Student: The target is a bacterial TIGR02266 family protein: MYPIASEETFKDGEIILKEGSSGDWIYVVLGGSVEISKAFGGKKSIITVLDPGEVFGELGYLGAIKRTATARAIGETTLGVIDRAFLDKEFNQLSGYFRTMLVAVVKRFRNLIDRACEFTSRKEDRVQKTLSLTFRDRQSFVKAYTDNISKQGLFVRTEHPLREGEQFLLKLQLPNLSEPVKVKCEVVWARVPSDTEKRPSGMGVKFREMSEGDSRVLNQYLQTFIKGEQKD

The starting minibinder is: MKITAEYIDKDGIPFRVELKEPVDLDIENIYRVYPAKVINLETGKIKYGTVARIILEDDIYYLNVSFPKRSKNDSGGKVKAPIIEN

Here is the predicted structure of the unmutated complex.
Amino acid sequence: MYPIASEETFKDGEIILKEGSSGDWIYVVLGGSVEISKAFGGKKSIITVLDPGEVFGELGYLGAIKRTATARAIGETTLGVIDRAFLDKEFNQLSGYFRTMLVAVVKRFRNLIDRACEFTSRKEDRVQKTLSLTFRDRQSFVKAYTDNISKQGLFVRTEHPLREGEQFLLKLQLPNLSEPVKVKCEVVWARVPSDTEKRPSGMGVKFREMSEGDSRVLNQYLQTFIKGEQKD
Amino acid sequence: MKITAEYIDKDGIPFRVELKEPVDLDIENIYRVYPAKVINLETGKIKYGTVARIILEDDIYYLNVSFPKRSKNDSGGKVKAPIIEN
């Protein structure tokens, strides 16, 4: 675990770091989520969403450059501010050749992200939405997975459902997995909040695709459930 | 060697930056974080808590000075100034 000098809490939607600013602190997500984005031509491109345990702001520190992206809280978010003396000590223990290589990598990564965001902005306004879903036990997930195969799809409870046909990235946090499984999903139906509707608001979604790595992890997880019934 | 740089801020005020210890201009010292002193040349006032790194761009050595100020809104600053040879 990183040495933490302090903790800071942000409200949903609050800006943590602004692209182009001069700060060089590094943060670790302790709770909630952080959206990383860039702007080009007045249009916002979402690069990624960070979960607890992930760090950000490292490019400004490592490369001695301005903030390359905007970080925004998604939901109530708690950050650890990594201890500055620790960072400086660790960085100074590297050889000069290694520091130089790291700076080159940081600057190259910044340039690649700038090119990618410029290309995406010119072609169209593509914004990939990301949602997270946590299951507390395996049977709840297996039921939800079976429901995903059905015509109704897996239900995602939310007060802000996406529109039918929209695609998004779903991060599935499963019990006893250290990292979430990422699945590209499509909304097949939605139910918005209503005073007259007693059923919870949300959306029915279908899994559309996932990486080979994530697919293997999910398949092993399901296989472990089947074998777990034999009492190992 | 003694590492210094000077810059003029947006208000026309001159400042000097000095590393607190002598440093050689070589690969082992590039990007390394050093404690630094920033002096307002009009008032003599010194800014504490400043760090700086030696960087090499286009065959010119600079001091990249950071004014780390821990703040919720990331309000630190950076200044890059060419190193002055004595």
């Amino acid at each position: 675990m990183y040495p933490i000098a302090s903790e800071e809490t942000f409200k949903d939607g609050e800006i943590i770091l602004k692209e182009g600013s001069s700060g060089d602190w590094i943060y670790v997500v302790l709770g909630g989520s952080v959206e990383i984005s860039k702007a080009f031509g007045g249009k916002k491109s979402i690069i990624t969403v960070l979960d607890p345990g992930e760090v950000f702001g490292e490019l400004g520190y490592l490369g001695a450059i301005k903030r390359t992206a905007t970080a925004r809280a998604i939901g109530e978010t708690t950050l650890g501010v990594i201890d500055r003396a620790f960072l400086d000590k660790e960085f100074n223990q590297l050889s000069g050749y290694f520091r130089t290589m790291l700076v080159a990598v940081v600057k190259r990564f910044r340039n690649l992200i700038d090119r990618a965001c410029e290309f995406t902005s010119r072609k169209e306004d593509r914004v990939q939405k990301t949602l997270s879903l946590t299951f507390r036990d395996r049977q709840s997930f297996v039921k939800a997975y079976t429901d995903n195969i059905s015509k109704q799809g897996l239900f995602v409870r939310t007060e802000h459902p996406l529109r039918e046909g929209e695609q998004f990235l779903l991060k599935l946090q499963l019990p006893n997995l250290s990292e979430p499984v990422k699945v590209k999903c499509e909304v097949v139906w939605a139910r918005v909040p209503s005073d007259t509707e007693k059923r919870p608001s949300g959306m029915g979604v279908k899994f559309r695709e996932m990486s080979e790595g994530d697919s293997r992890v999910l398949n092993q997880y399901l296989q472990t459930f089947i074998k777990g019934e034999q009492k190992d | 060697m003694k590492i210094t740089a000077e810059y003029i801020d947006k208000d026309g005020i001159p400042f000097r930056v000095e590393l607190k210890e002598p440093v050689d201009l070589d690969i082992e010292n590039i990007y390394r974080v050093y404690p630094a002193k920033v002096i307002n040349l009009e008032t003599g006032k010194i800014k504490y808590g400043t760090v700086a790194r030696i960087i090499l761009e286009d065959d010119i050595y600079y001091l990249n000075v950071s004014f780390p100020k821990r703040s919720k809104n990331d309000s630190g600053g950076k200044v890059k100034a060419p190193i002055i040879e004595n």

All structures and binding outcomes here are predictions, with no affinity measurements behind them.

The first trial is V33Y. The binder's loop residue Val33 rests against target Asp88, and its backbone hydrogen-bonds to Asn92. What happens?

Tutor: The mutation is predicted to be neutral. Tyr33 keeps both contacts and adds target Tyr61 and Phe91, but binder Asp74 loses its contacts, possibly offsetting the gain. The start remains the running best.

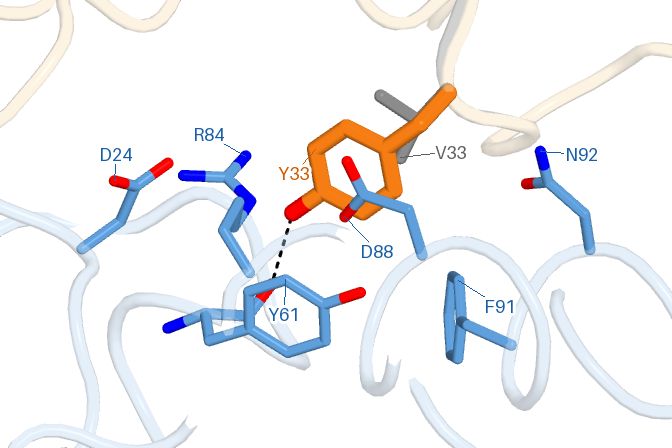
V33Y, with the old side chain gray, the new one orange, and target residues including Tyr61, Asp88 and Phe91 blue. The close-ups each come from a single predicted structure, whose polar contacts are dashed; some don't hold up in repeat predictions, and the text doesn't count them.

Student: Binder Arg53, on strand 5, hydrogen-bonds to the backbone of target Tyr61 and touches Ala64. What about R53M?

Tutor: It is predicted to be tolerated, without benefit. Met53 meets target Phe91, while the binder shifts and loses its salt bridge to target Lys107. These changes may cancel.

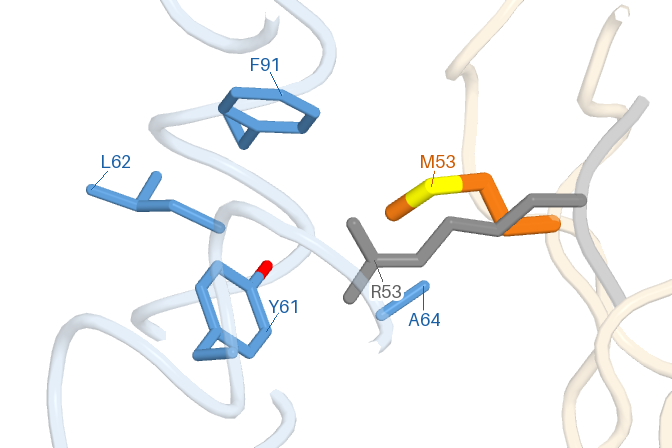
R53M beside target Tyr61, Ala64 and Phe91.

Student: And S71N, at a loop serine that only grazes target Glu8 and Tyr27?

Tutor: Predicted binding is about the same. Asn71 finds no lasting partner, so this side chain probably contributes little.

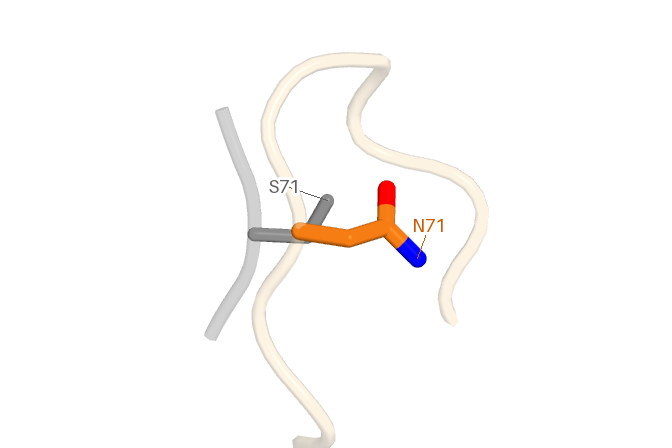
S71N, with no target residue near enough to draw.

Student: I27E changes a loop isoleucine lying against target Gly96 and Tyr97. How does it fare?

Tutor: It is expected neither to help nor to hurt. Glu27 gives up target Gly96 but hydrogen-bonds to Tyr97, perhaps an even trade.

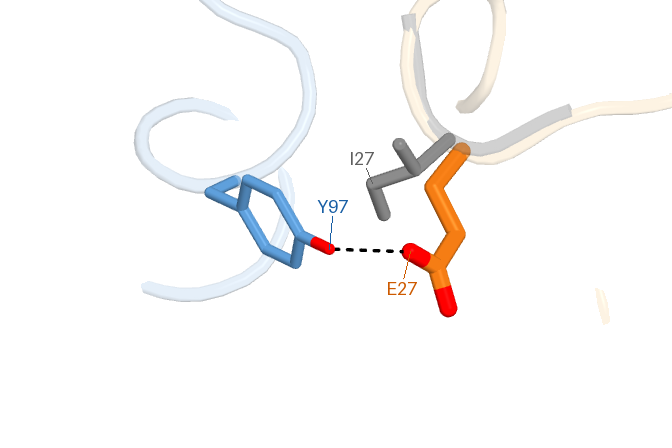
I27E near target Tyr97, with the old binder overlaid on the new pose.

Student: Next door, binder Glu28 hydrogen-bonds to the backbone of target Gly96 and, through its own backbone, to Arg99. What does E28Y do?

Tutor: It comes out level in silico. Tyr28 swaps the bond to target Gly96 for packing against Tyr97. The bond to Arg99 survives, presumably because it needs no particular side chain.

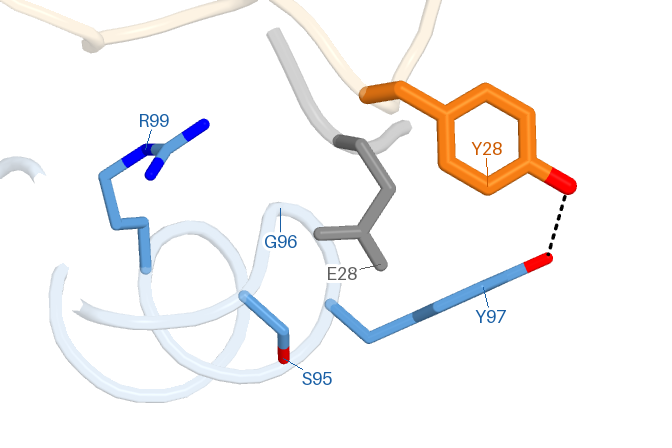
E28Y with target Gly96, Tyr97 and Arg99.

Student: What about P68R, where a loop proline leans on target Arg84?

Tutor: This is predicted to be neutral. Arg68 only brushes target Trp25 and Asp88, which suggests the proline's contact is dispensable.

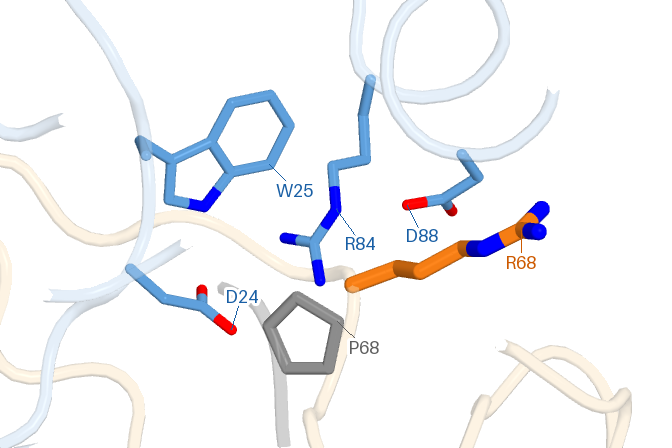
P68R near target Trp25, Arg84 and Asp88.

Student: R53W again replaces the arginine contacting target Tyr61 and Ala64. What is the result?

Tutor: Tryptophan is predicted to be tolerated, so the running best is unchanged. It lies against target Tyr61, Leu62 and Phe91, but the binder shifts and loses the salt bridge to Lys107. As with methionine, new hydrophobic packing seems to cost contacts elsewhere.

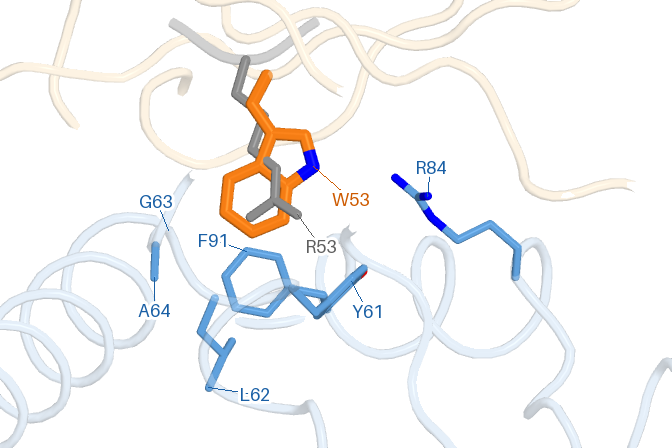
R53W beside target Tyr61, Leu62 and Phe91.

Student: On strand 6, binder Asn64 hydrogen-bonds to the backbone of target Ala64. How does N64Y do?

Tutor: It is predicted to be beneficial and becomes the running best. Tyr64 keeps the hydrogen bond and also packs against target Ala64, so covering that small nonpolar residue may be the reason. Binder Lys72 gains a salt bridge to target Glu14, though that also appears in neutral trials.

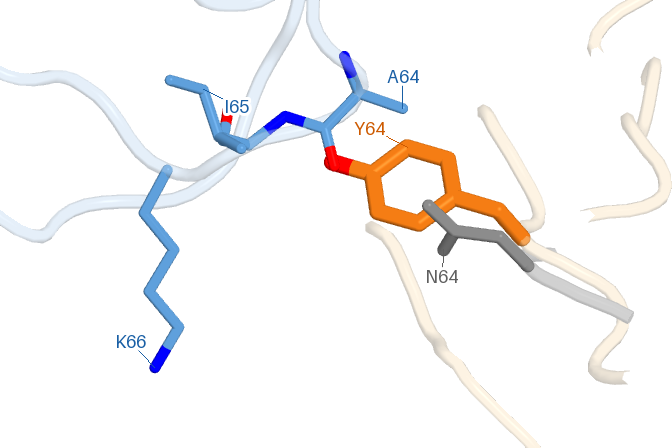
N64Y with target Ala64, Ile65 and Lys66.

Student: In this design, the binder's loop residue Lys69 forms a salt bridge with target Glu8 and lies across Trp25 and Val81. What about K69A?

Tutor: It is predicted to weaken binding greatly, so lysine stays. Ala69 hardly reaches target Trp25. Alanine probably fails on two counts: it has no charge to pair with Glu8 and no long carbon chain to cover the hydrophobic patch.

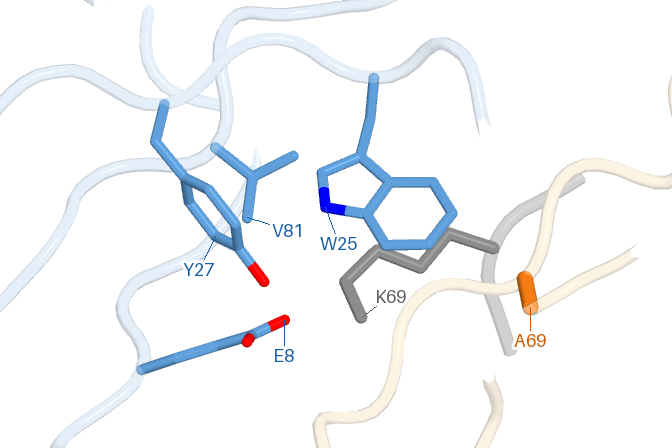
K69A with target Glu8, Trp25, Tyr27 and Val81.

Student: In the same loop, binder Asp74 now only skims target Trp25. What does D74L do?

Tutor: It underperforms the running best in silico and is dropped. Leu74 packs against target Ile16 and Tyr27, and binder Lys78 gains a salt bridge to target Asp24, so the contacts do not explain the loss.

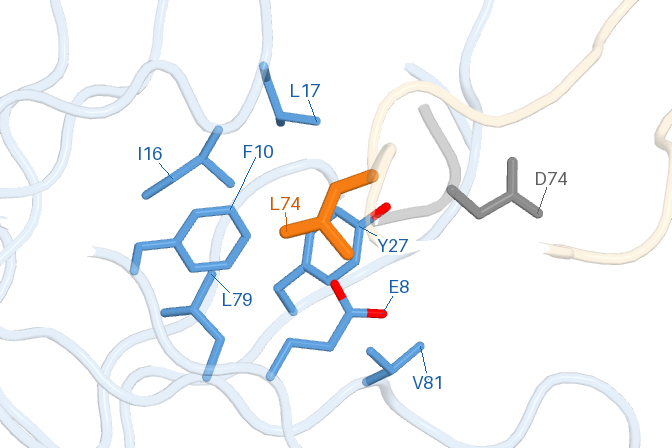
D74L near target Ile16 and Tyr27, with the old binder overlaid on the new pose.

Student: And I30N, at a loop residue whose backbone hydrogen-bonds to target Arg99?

Tutor: No real change in binding is expected. Asn30 keeps that bond and adds one to target Thr100, perhaps balanced by binder Ile27 losing touch with target Gly96.

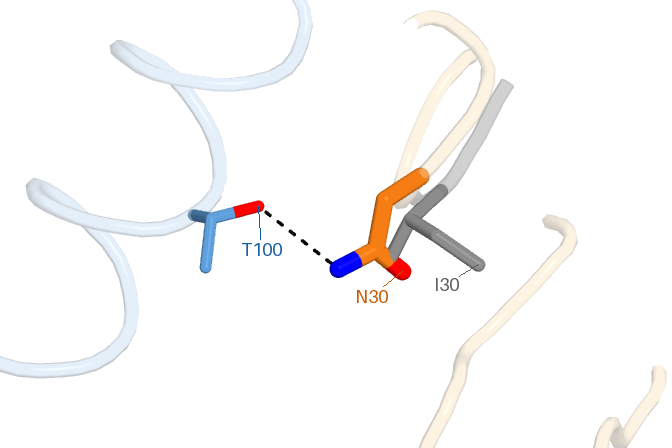
I30N beside target Thr100.

Student: Binder Lys78, on strand 7, touches target Ser22 and hydrogen-bonds to the backbone of Ile65. How does K78T fare?

Tutor: It is predicted to strengthen binding and joins N64Y in the running best. Thr78 hydrogen-bonds to the backbone of target Gly23 and nestles against Gly23 and Asp24, while binder Ser75 now meets target Trp25. A short polar side chain may fit this target loop more closely.

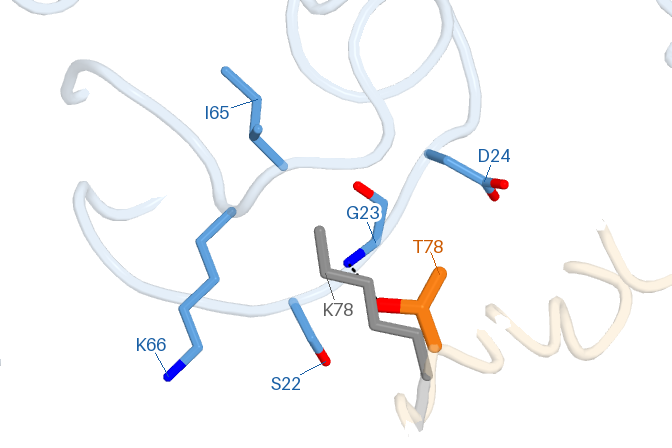
K78T with target Ser22, Gly23, Asp24 and Ile65.

Student: I30L returns to the isoleucine whose backbone bonds to target Arg99. What happens?

Tutor: The swap is predicted to be neutral. Leu30 retains the bond, as asparagine does, suggesting that the backbone matters most here.

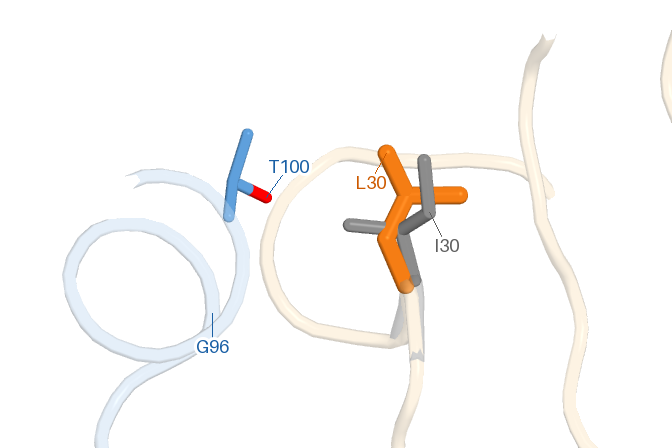
I30L near target Gly96 and Thr100.

Student: The binder's loop residue Tyr31 sits against target Phe91, Arg99 and Val103. What about Y31N?

Tutor: It is predicted to be tolerated, with no gain. Asn31 loses target Phe91, and binder Ile30 loses its backbone bond. Asn31 still touches target Arg99 and Val103, which may be enough.

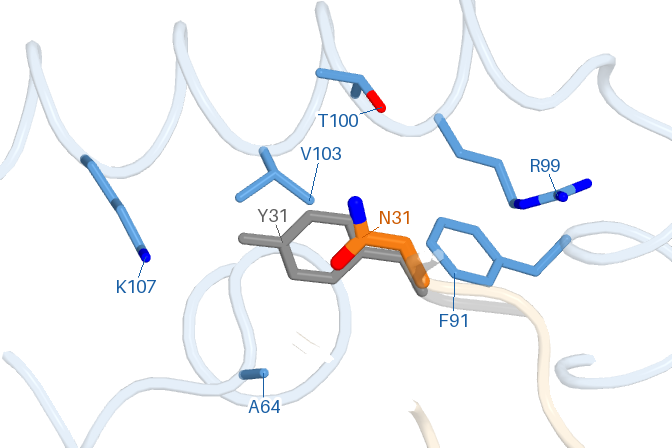
Y31N with target Phe91, Arg99 and Val103.

Student: Binder Tyr64 now simply packs against target Ala64. What does Y64L do?

Tutor: It roughly ties the running best in silico, so tyrosine stays. Leu64 makes the same contact, supporting the idea that nonpolar packing matters more than the ring or hydroxyl.

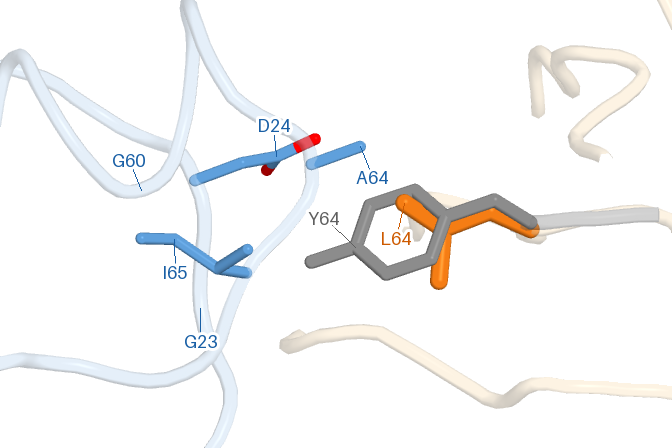
Y64L beside target Gly60, Ala64 and Ile65.

Student: And I27P, where the loop isoleucine now touches target Gly96, Tyr97 and Thr100?

Tutor: It is expected to make little difference. Pro27 keeps only a glancing contact with target Gly96, but binder Glu28 picks up target Ser95, which may compensate.

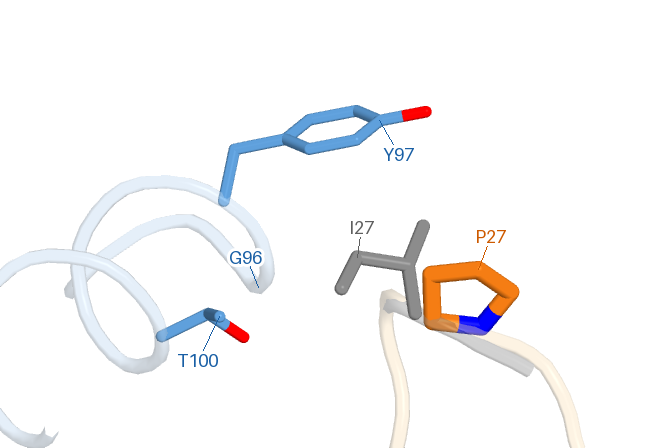
I27P with target Gly96, Tyr97 and Thr100.

Student: Which design is best overall?

Tutor: N64Y+K78T, which far outperforms the start in silico and has a confidently predicted interface: MKITAEYIDKDGIPFRVELKEPVDLDIENIYRVYPAKVINLETGKIKYGTVARIILEDDIYYLYVSFPKRSKNDSGGTVKAPIIEN

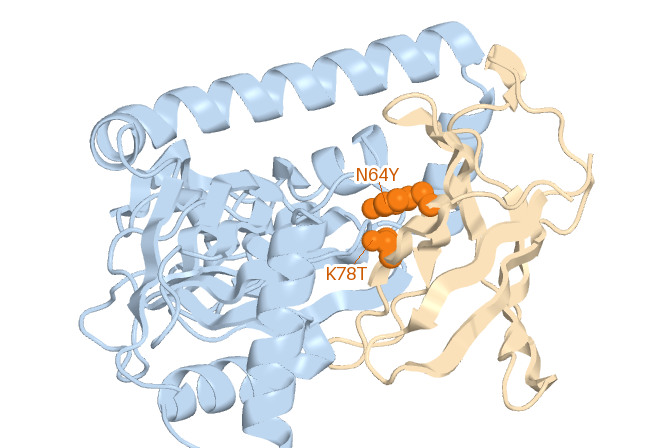
The final complex, with the target pale blue, the binder pale orange and the N64Y+K78T side chains as orange spheres.

Student: So what does this target want from a binder?

Tutor: The predictions most clearly favor a long, positive side chain at binder position 69, where lysine pairs with target Glu8 and covers Trp25 and Val81. They also favor tyrosine or leucine at binder position 64, against target Ala64, and a short polar threonine at 78, against target Gly23 and Asp24.

The binder loop spanning positions 27 to 33 meets the target's helical surface around Asn92 and Arg99, partly through backbone hydrogen bonds, and accepts every single substitution tried. Binder positions 53, 68 and 71 also appear permissive. The predictions argue against trimming binder Lys69 to alanine or putting leucine at 74, and against assuming that extra hydrophobic contacts alone will improve a design.